Mutating a nanobody against a RelE/ParE family toxin

The target was a type II toxin-antitoxin system RelE/ParE family toxin from Coriobacteriales.

Target sequence: MPAPRILPAAYEDILNIADYRIREVGPNSAETITNRLLDTSDLLEETPLIGPLHHDPALQSMGYRKLLCGHYVCIYRIVDDIPIVYRVFHESQNYTADFLWEM

Starting nanobody, numbered sequentially along the chain: QVQLVETGGGLVQPGGSLRLSCTASGFTFGRYGMNWVRQAPGKGLEWLSGIDYKGGYISYADSVKGRFTISRDNAKNTLYLQMNSLQPDDTAVYFCARELSGLIPGTLSTLEYWGQGTQVTVSS

Modelled complex:
């Protein structure tokens, strides 16, 4: 399986998470969470179906999967055999409607 | 201990080319984004380019876009900067710098570790 592709919006999500951690906790916290998110994304190279199909029927019908990393959720799907990470949200966000709107 | 060593600087005529290298040790090179930054005489630091941990995302400052090419070889723990069409304004000390993580925000504020730099002089 090809290496996962992180879309610009997901890249920005991770950067915003890191920035929040730098400001609220410190640079070590930002390094830790960023490494965990990147390691989680990298799992998709070997195990692309590790994240279950999303529970929301609209997202599921389009093939979106979710993969948990601590309190964060990576939203991804397989397109042309490439795992593509679309967004990274905090588990407490009500992101489903906004994500569908952007599509 | 994190160590970054730049090489490949020198004197070059206007219009010429140089290739800089940055050899990394003391950390897992392939887990971190890497950047090139320069400091011209009497000037502040200027971020030039960054490349993420796998080479999948690359960014350039407008001042060098189209002339400079960043690349990395994770098997050799080495970062590169190919500099073409050099002008006197490109005279500076060039540093490589490691990000906090595998990502590259494109700013100086997240650059945690720096090399000692290599001098590039563009002069007739």
């Amino acid at each position: 399986m090809p290496a996962p592709r992180i879309l610009p919006a997901a890249y920005e999500d991770i950067l915003n998470i890191a920035d929040y951690r730098i400001r609220e906790v410190g640079p070590n916290s930002a390094e830790t969470i960023t490494n965990r998110l990147l390691d989680t994304s990298d799992l998709l190279e070997e195990t692309p179906l590790i994240g279950p199909l999303h529970h929301d029927p609209a997202l599921q019908s389009m093939g979106y999967r979710k993969l948990l990393c601590g309190h964060y959720v990576c939203i991804y799907r397989i397109v042309d055999d490439i795992p593509i990470v679309y967004r990274v949200f905090h588990e407490s966000q009500n992101y489903t409607a906004d994500f569908l709107w952007e599509m | 201990q994190v160590q970054l060593v730049e090489t490949g600087g020198g004197l070059v005529q206007p219009g010429g080319s140089l290739r800089l290298s940055c050899t990394a040790s003391g950390f897992t090179f392939g887990r971190y984004g890497m950047n090139w930054v320069r400091q011209a005489p009497g000037k502040g630091l200027e971020w030039l380019s960054g490349i993420d941990y796998k080479g999948g995302y690359i960014s350039y400052a407008d001042s060098v876009k189209g002339r400079f090419t960043i690349s990395r070889d994770n098997a050799k723990n080495t970062l590169y900067l190919q500099m073409n069409s050099l002008q006197p304004d490109d005279t500076a000390v060039y540093f490589c710098a490691r990000e906090l993580s595998g990502l590259i925000p494109g700013t100086l504020s997240t650059l945690e570790y720096w090399g000692q730099g290599t001098q590039v002089t563009v002069s007739s």

All structures and binding effects described here were computed, and none was measured.

Variant 1. The first mutation was Y to V at position 53, in the binder's CDR2. The starting design, which served as the reference, could not be placed reliably on the target, so the contacts of Y53 were unknown. The variant was predicted to bind less tightly. Its placement was also uncertain, leaving no structural explanation.

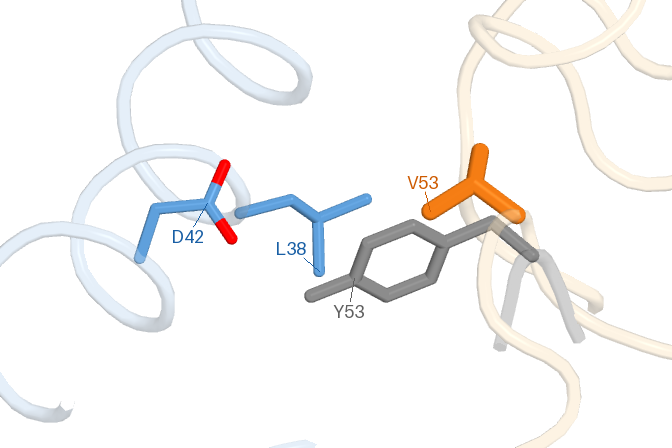
Y to V at position 53, with the old side chain in gray, the new one in orange, and target L38 and D42 in blue. Only one of the repeated predictions is pictured each time, with dashes for its possible hydrogen bonds; only those that persist from model to model count as bonds in the text.

Variant 2. Next came K to N at position 54, another CDR2 residue whose partners were unknown. With this mutation, the target was expected to find the nanobody a looser partner. A positive charge was gone, but no dependable structure showed whether that mattered.

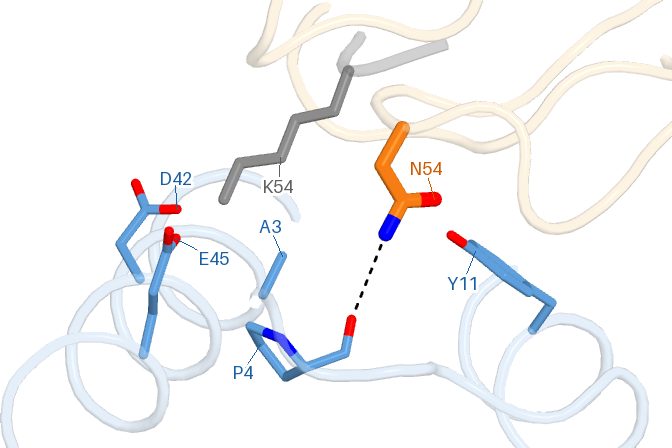
K to N at position 54, with target Y11, D42 and E45 among the residues drawn.

Variant 3. Two CDR3 mutations came together, L to F at position 100 and E to Y at position 112, both at sites without assignable contacts. The pair was expected to improve binding, and the variant became the reference. The complex now had a defined arrangement, with F100 against target A18, A30 and E31, and Y112 against target P27. The rings probably helped cover this helical surface, though neither could be credited separately.

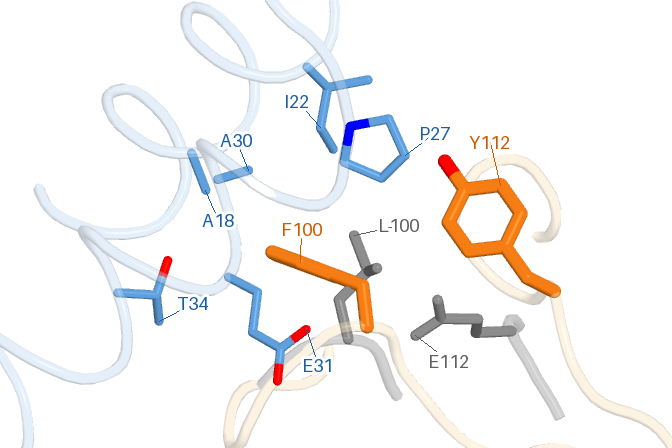
L to F at position 100 and E to Y at position 112, with target A18, P27, A30 and E31.

Variant 4. The mutation was Y to R at position 53, where the tyrosine lay against target L38 and hydrogen-bonded to target D42. The variant was modelled as binding about as tightly as the reference and was not kept. Arginine still rested on L38 and formed a salt bridge with D42, apparently an even trade of one polar interaction for another.

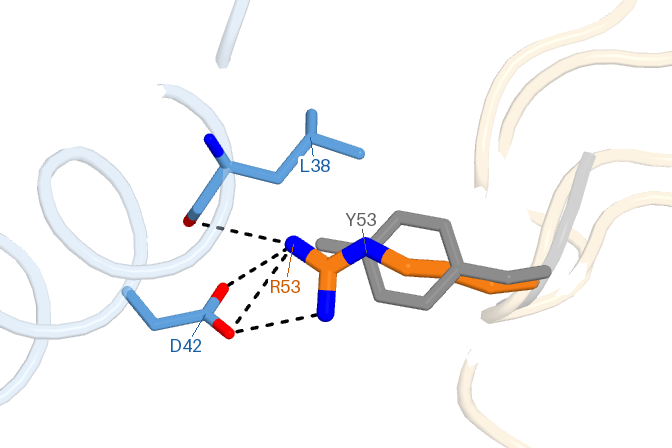
Y to R at position 53, with target L38 and D42.

Variant 5. Y to R at position 53 was combined with P to Y at position 105, in CDR3. Y53 had engaged target L38 and D42, and P105 had touched target L15. The prediction was that the target would find this a looser partner. R53 contacted L38, hydrogen-bonded to its backbone and paired with D42, while Y105 reached target L15 and A18. Since the arginine alone had been neutral, the tyrosine seemed to carry the cost in this loop, although its contacts did not show why.

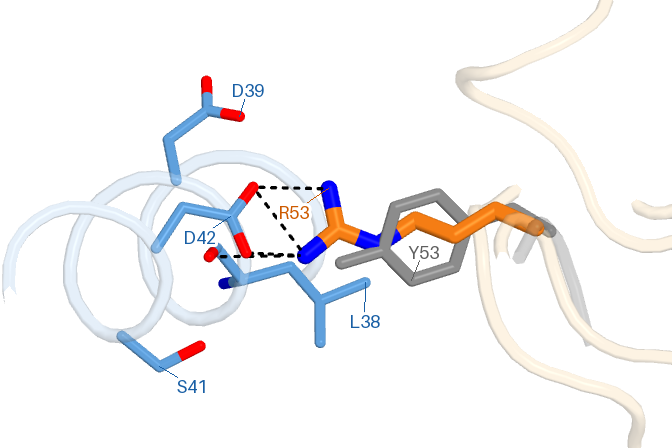
Y to R at position 53, with target L38, D39, S41 and D42.

Variant 6. This variant carried F to I at position 100 and I to P at position 104. F100 had covered target A18, A30 and E31, and the I104 backbone had hydrogen-bonded to target Y11. The mutations were expected to weaken binding greatly, and no reliable complex emerged. Proline restricts the backbone and lacks an amide hydrogen, so it may have disturbed the bond to Y11 with nothing to compensate.

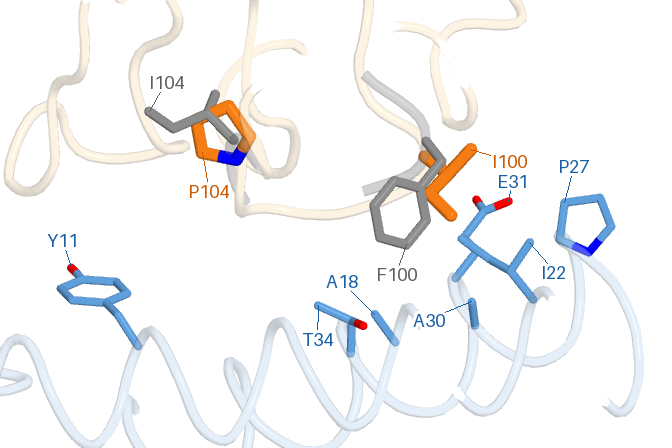
F to I at position 100 and I to P at position 104, with target Y11, A18, A30 and E31.

Variant 7. L to W at position 103 replaced a CDR3 leucine nestled among target Y11, I14, L15, T34 and L38. The variant was computed to bind less tightly than the reference. Its position on the target was unresolved, but a plausible reading was that this largely hydrophobic patch fitted leucine better than a bulky indole.

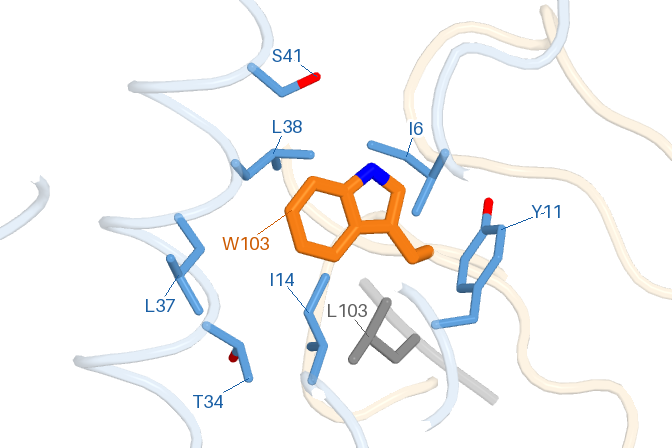
L to W at position 103, with target Y11, I14, T34 and L38.

Variant 8. The mutations were F to P at position 100, L to W at position 103 and Y to R at position 112. F100 had met target A18, A30 and E31, L103 the hydrophobic patch, and Y112 target P27. With all three built in, the target was predicted to find the nanobody a much looser partner. No trustworthy arrangement remained. The loss exceeded that from tryptophan alone, suggesting a further cost from replacing one or both aromatic residues.

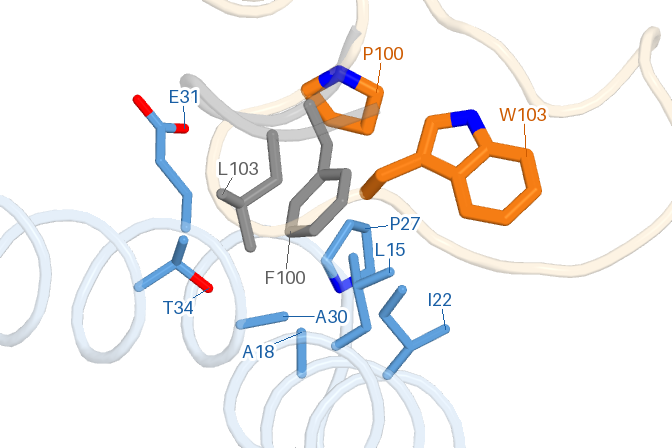
L to W at position 103 and F to P at position 100, laid onto the earlier design's pose, with target L15, A18, A30, E31 and T34.

Variant 9. Y to N at position 32, in CDR1, accompanied G to Y at position 102, in CDR3. Y32 had leaned on target E31 and hydrogen-bonded to it, while G102 had only grazed target N35 and L38. The pair was expected to weaken binding sharply. The nanobody could not be placed with confidence, and either lost E31 contacts or crowding by the new ring could have been responsible.

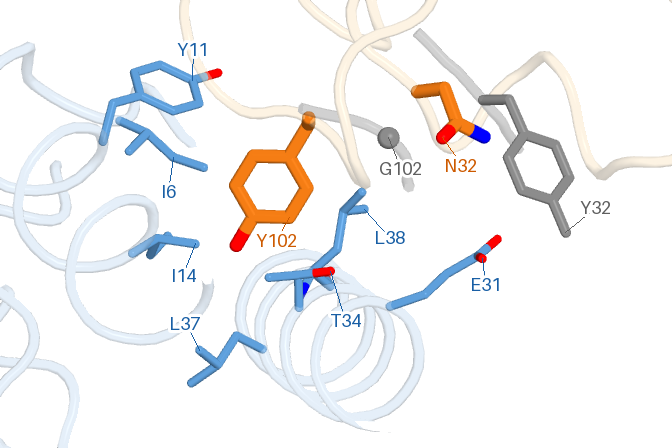
G to Y at position 102 and Y to N at position 32, with target Y11, E31, T34 and L38.

Variant 10. Y to I at position 53 was paired with L to T at position 103. The tyrosine had contacted target L38 and D42, and the leucine had occupied the hydrophobic patch. The variant was predicted to bind far less tightly than the reference and had no clear binding geometry. Isoleucine's side chain cannot hydrogen-bond to D42, and threonine is smaller and more polar than leucine, so both may have contributed.

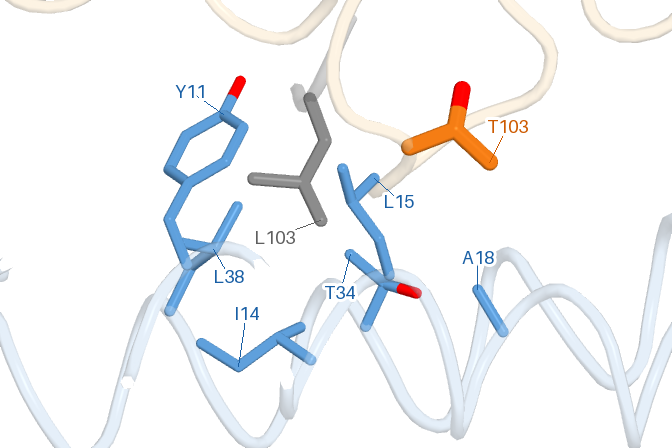
L to T at position 103, laid onto the earlier design's pose, with target Y11, I14, L15, T34 and L38.

Variant 11. I to P at position 104 was made alone, at the residue whose backbone bonded to target Y11. The target was expected to find this nanobody a far looser partner. No convincing complex was obtained. Proline was thus enough to do the damage in this version of CDR3, perhaps by breaking that bond or reshaping the loop, and could have accounted for variant 6.

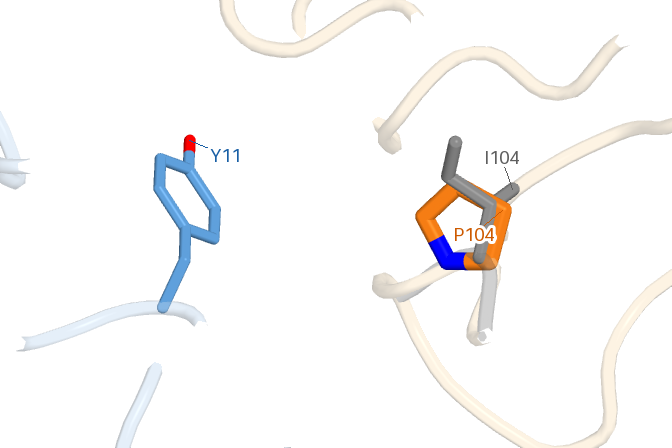
I to P at position 104, with target Y11.

Variant 12. This variant combined Y to F at position 32, Y to V at position 57 and F to Q at position 100. Y32 had bonded to target E31, Y57 in CDR2 had rested on target Y11, and F100 on target A18, A30 and E31. The set was expected to weaken binding greatly. The new contacts could not be established, so the lost hydroxyl at 32, the lost ring at 57 and the added polarity at 100 all remained possible causes.

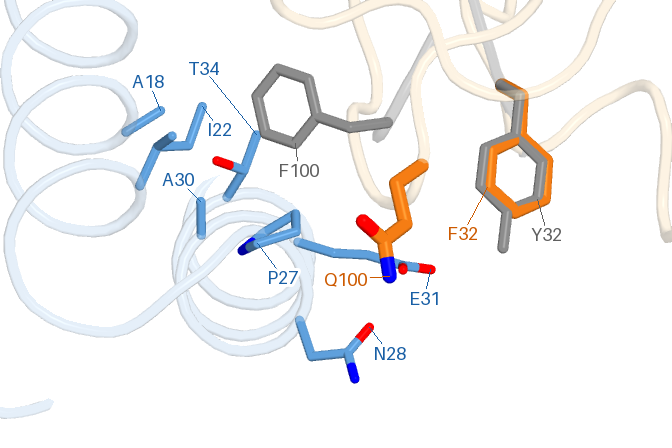
F to Q at position 100 and Y to F at position 32, laid onto the earlier design's pose, with target A18, P27, A30 and E31.

Variant 13. Y to F at position 53 came with G to N at position 102. Y53 had touched target L38 and bonded to target D42, and G102 had brushed target N35 and L38. The variant was modelled as binding far less tightly than the reference, with no dependable orientation. Removing the hydroxyl available to D42 was a reasonable suspect, but its effect could not be separated from the asparagine's.

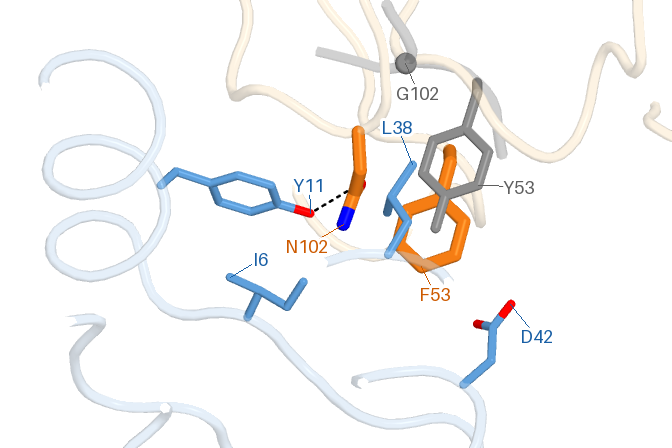
Y to F at position 53 and G to N at position 102, with target Y11, L38 and D42.

Variant 14. CDR3 received F to I at position 100, I to P at position 104 and P to Y at position 105. F100 had contacted target A18, A30 and E31, the I104 backbone target Y11, and P105 target L15. The target was predicted to find this a far tighter partner, and it became the reference. Y105 lay across target A18, I22 and T34, hydrogen-bonding to T34 and the backbone of A30. I100 sat on target P27 and E31, and P104 just skimmed L15. Elsewhere, binder D52 gained a hydrogen bond to target Y11, binder Y57 reached target L15, and binder S101 met target E31. The binder gave up the bond from Y32 to E31 and the contacts of L103 with L38 and Y112 with P27. Only Y105 distinguished this design from variant 6, yet it had not helped in variant 5. The mutations therefore seemed to cooperate, perhaps because the relocated proline redirected the tyrosine toward surface vacated by F100.

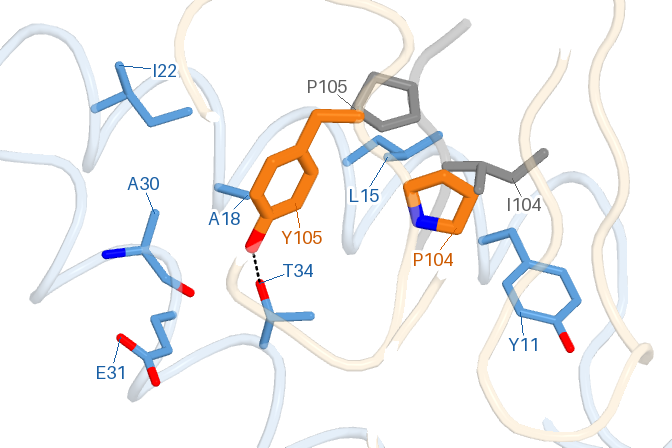
P to Y at position 105 and I to P at position 104, with target L15, A18, I22, A30 and T34.

Variant 15. The new reference received Y to N at position 53 and L to T at position 103. Y53 had lain against target L38 and D42, bonding to the latter, and L103 against target Y11, I14, L15 and T34. The pair was expected to weaken binding severely. The complex became ill-defined, and as in variant 10, shortening both side chains probably sacrificed important packing.

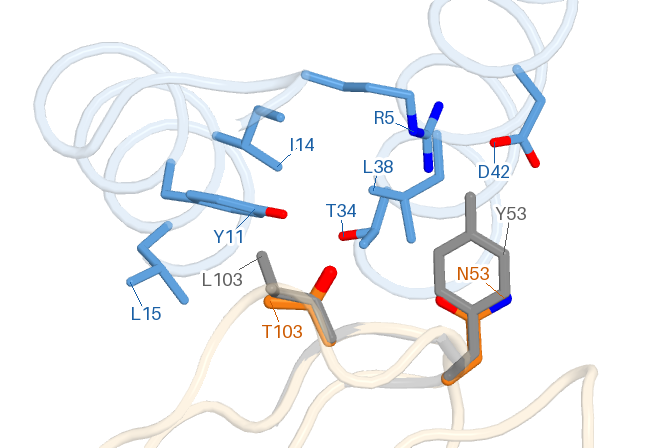
L to T at position 103 and Y to N at position 53, laid onto the earlier design's pose, with target Y11, I14, L15, L38 and D42.

Variant 16. G to V at position 56, in CDR2, was joined by L to Y at position 103. G56 had made only glancing contact with target Y11, while L103 had filled the hydrophobic patch. The variant was computed to bind far less tightly than the reference and could not be positioned reliably. A ring at 103 may again have fitted poorly, though valine could also have strained CDR2.

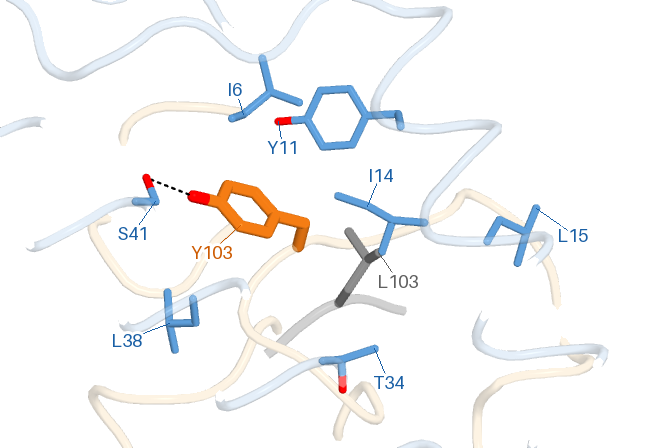
L to Y at position 103, with target Y11, I14, L15, T34 and L38.

Variant 17. The mutation was G to K at position 102, where the glycine backbone hydrogen-bonded to target N35. With lysine built in, the target was expected to find the nanobody a tighter partner, and the variant became the reference. K102 kept the backbone bond, lay along N35 and formed a salt bridge with target D39. Binder Y105 added packing against target A30, while binder D52 lost its bond to target Y11. The gain probably came from a long, flexible side chain reaching an acidic residue that glycine could not.

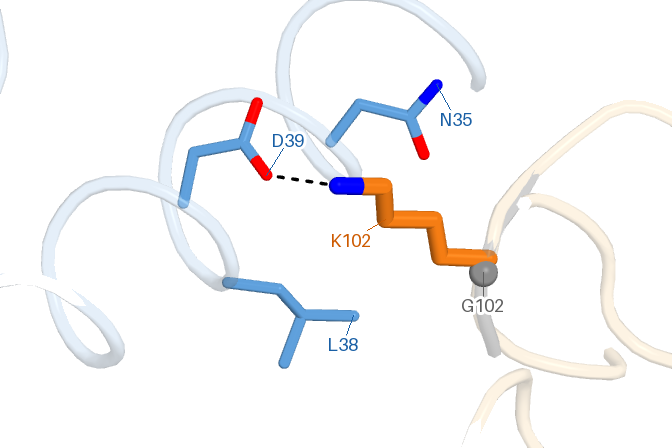
G to K at position 102, with target N35, L38 and D39.

The best design overall was variant 17, which had a confidently modelled interface and was predicted to bind far better than the start. It differed from the starting nanobody in carrying I100, K102, P104, Y105 and Y112.

Final sequence: QVQLVETGGGLVQPGGSLRLSCTASGFTFGRYGMNWVRQAPGKGLEWLSGIDYKGGYISYADSVKGRFTISRDNAKNTLYLQMNSLQPDDTAVYFCAREISKLPYGTLSTLYYWGQGTQVTVSS

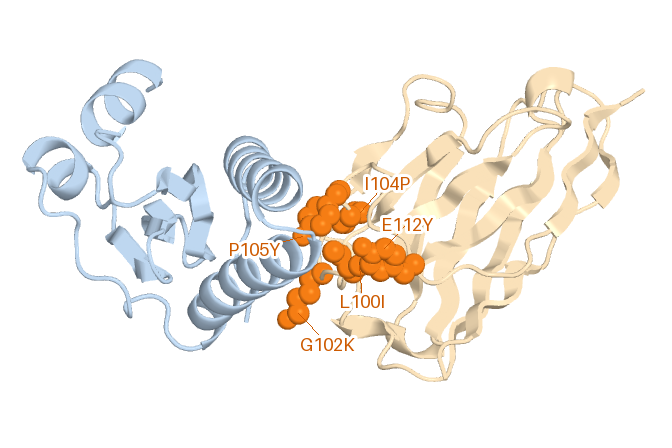
The whole final complex, with the target in pale blue, the binder in pale orange and the side chains that differ from the start as orange spheres.

The predictions favored a binder that covered the target's helices with CDR3 and CDR2. They preferred leucine at 103, against target Y11, I14, L15 and T34. They also favored tyrosine at 105, offering a ring to target A18 and I22 and hydrogen bonds to target A30 and T34, but only in the company of P104 and I100. That isoleucine covered target P27 and E31. Further packing came from binder Y57 on target Y11 and L15, binder S101 on target E31 and T34, and binder T110 on target I22. Binder Y112 was retained but no longer rested on the target.

The target's acidic residues were best met by positive charges or hydrogen-bond donors: lysine at 102 for D39, and lysine at 54 with tyrosine at 53 for D42. Arginine at 53 did about as well when tried alone.

The predictions argued against aromatic or small polar residues at 103, and against side chains at 53 unable both to cover target L38 and to bond to target D42, although much of that evidence came from combined mutations. They also disfavored installing P104 or Y105 without its companions, so positions 100, 104 and 105 were best treated as a unit.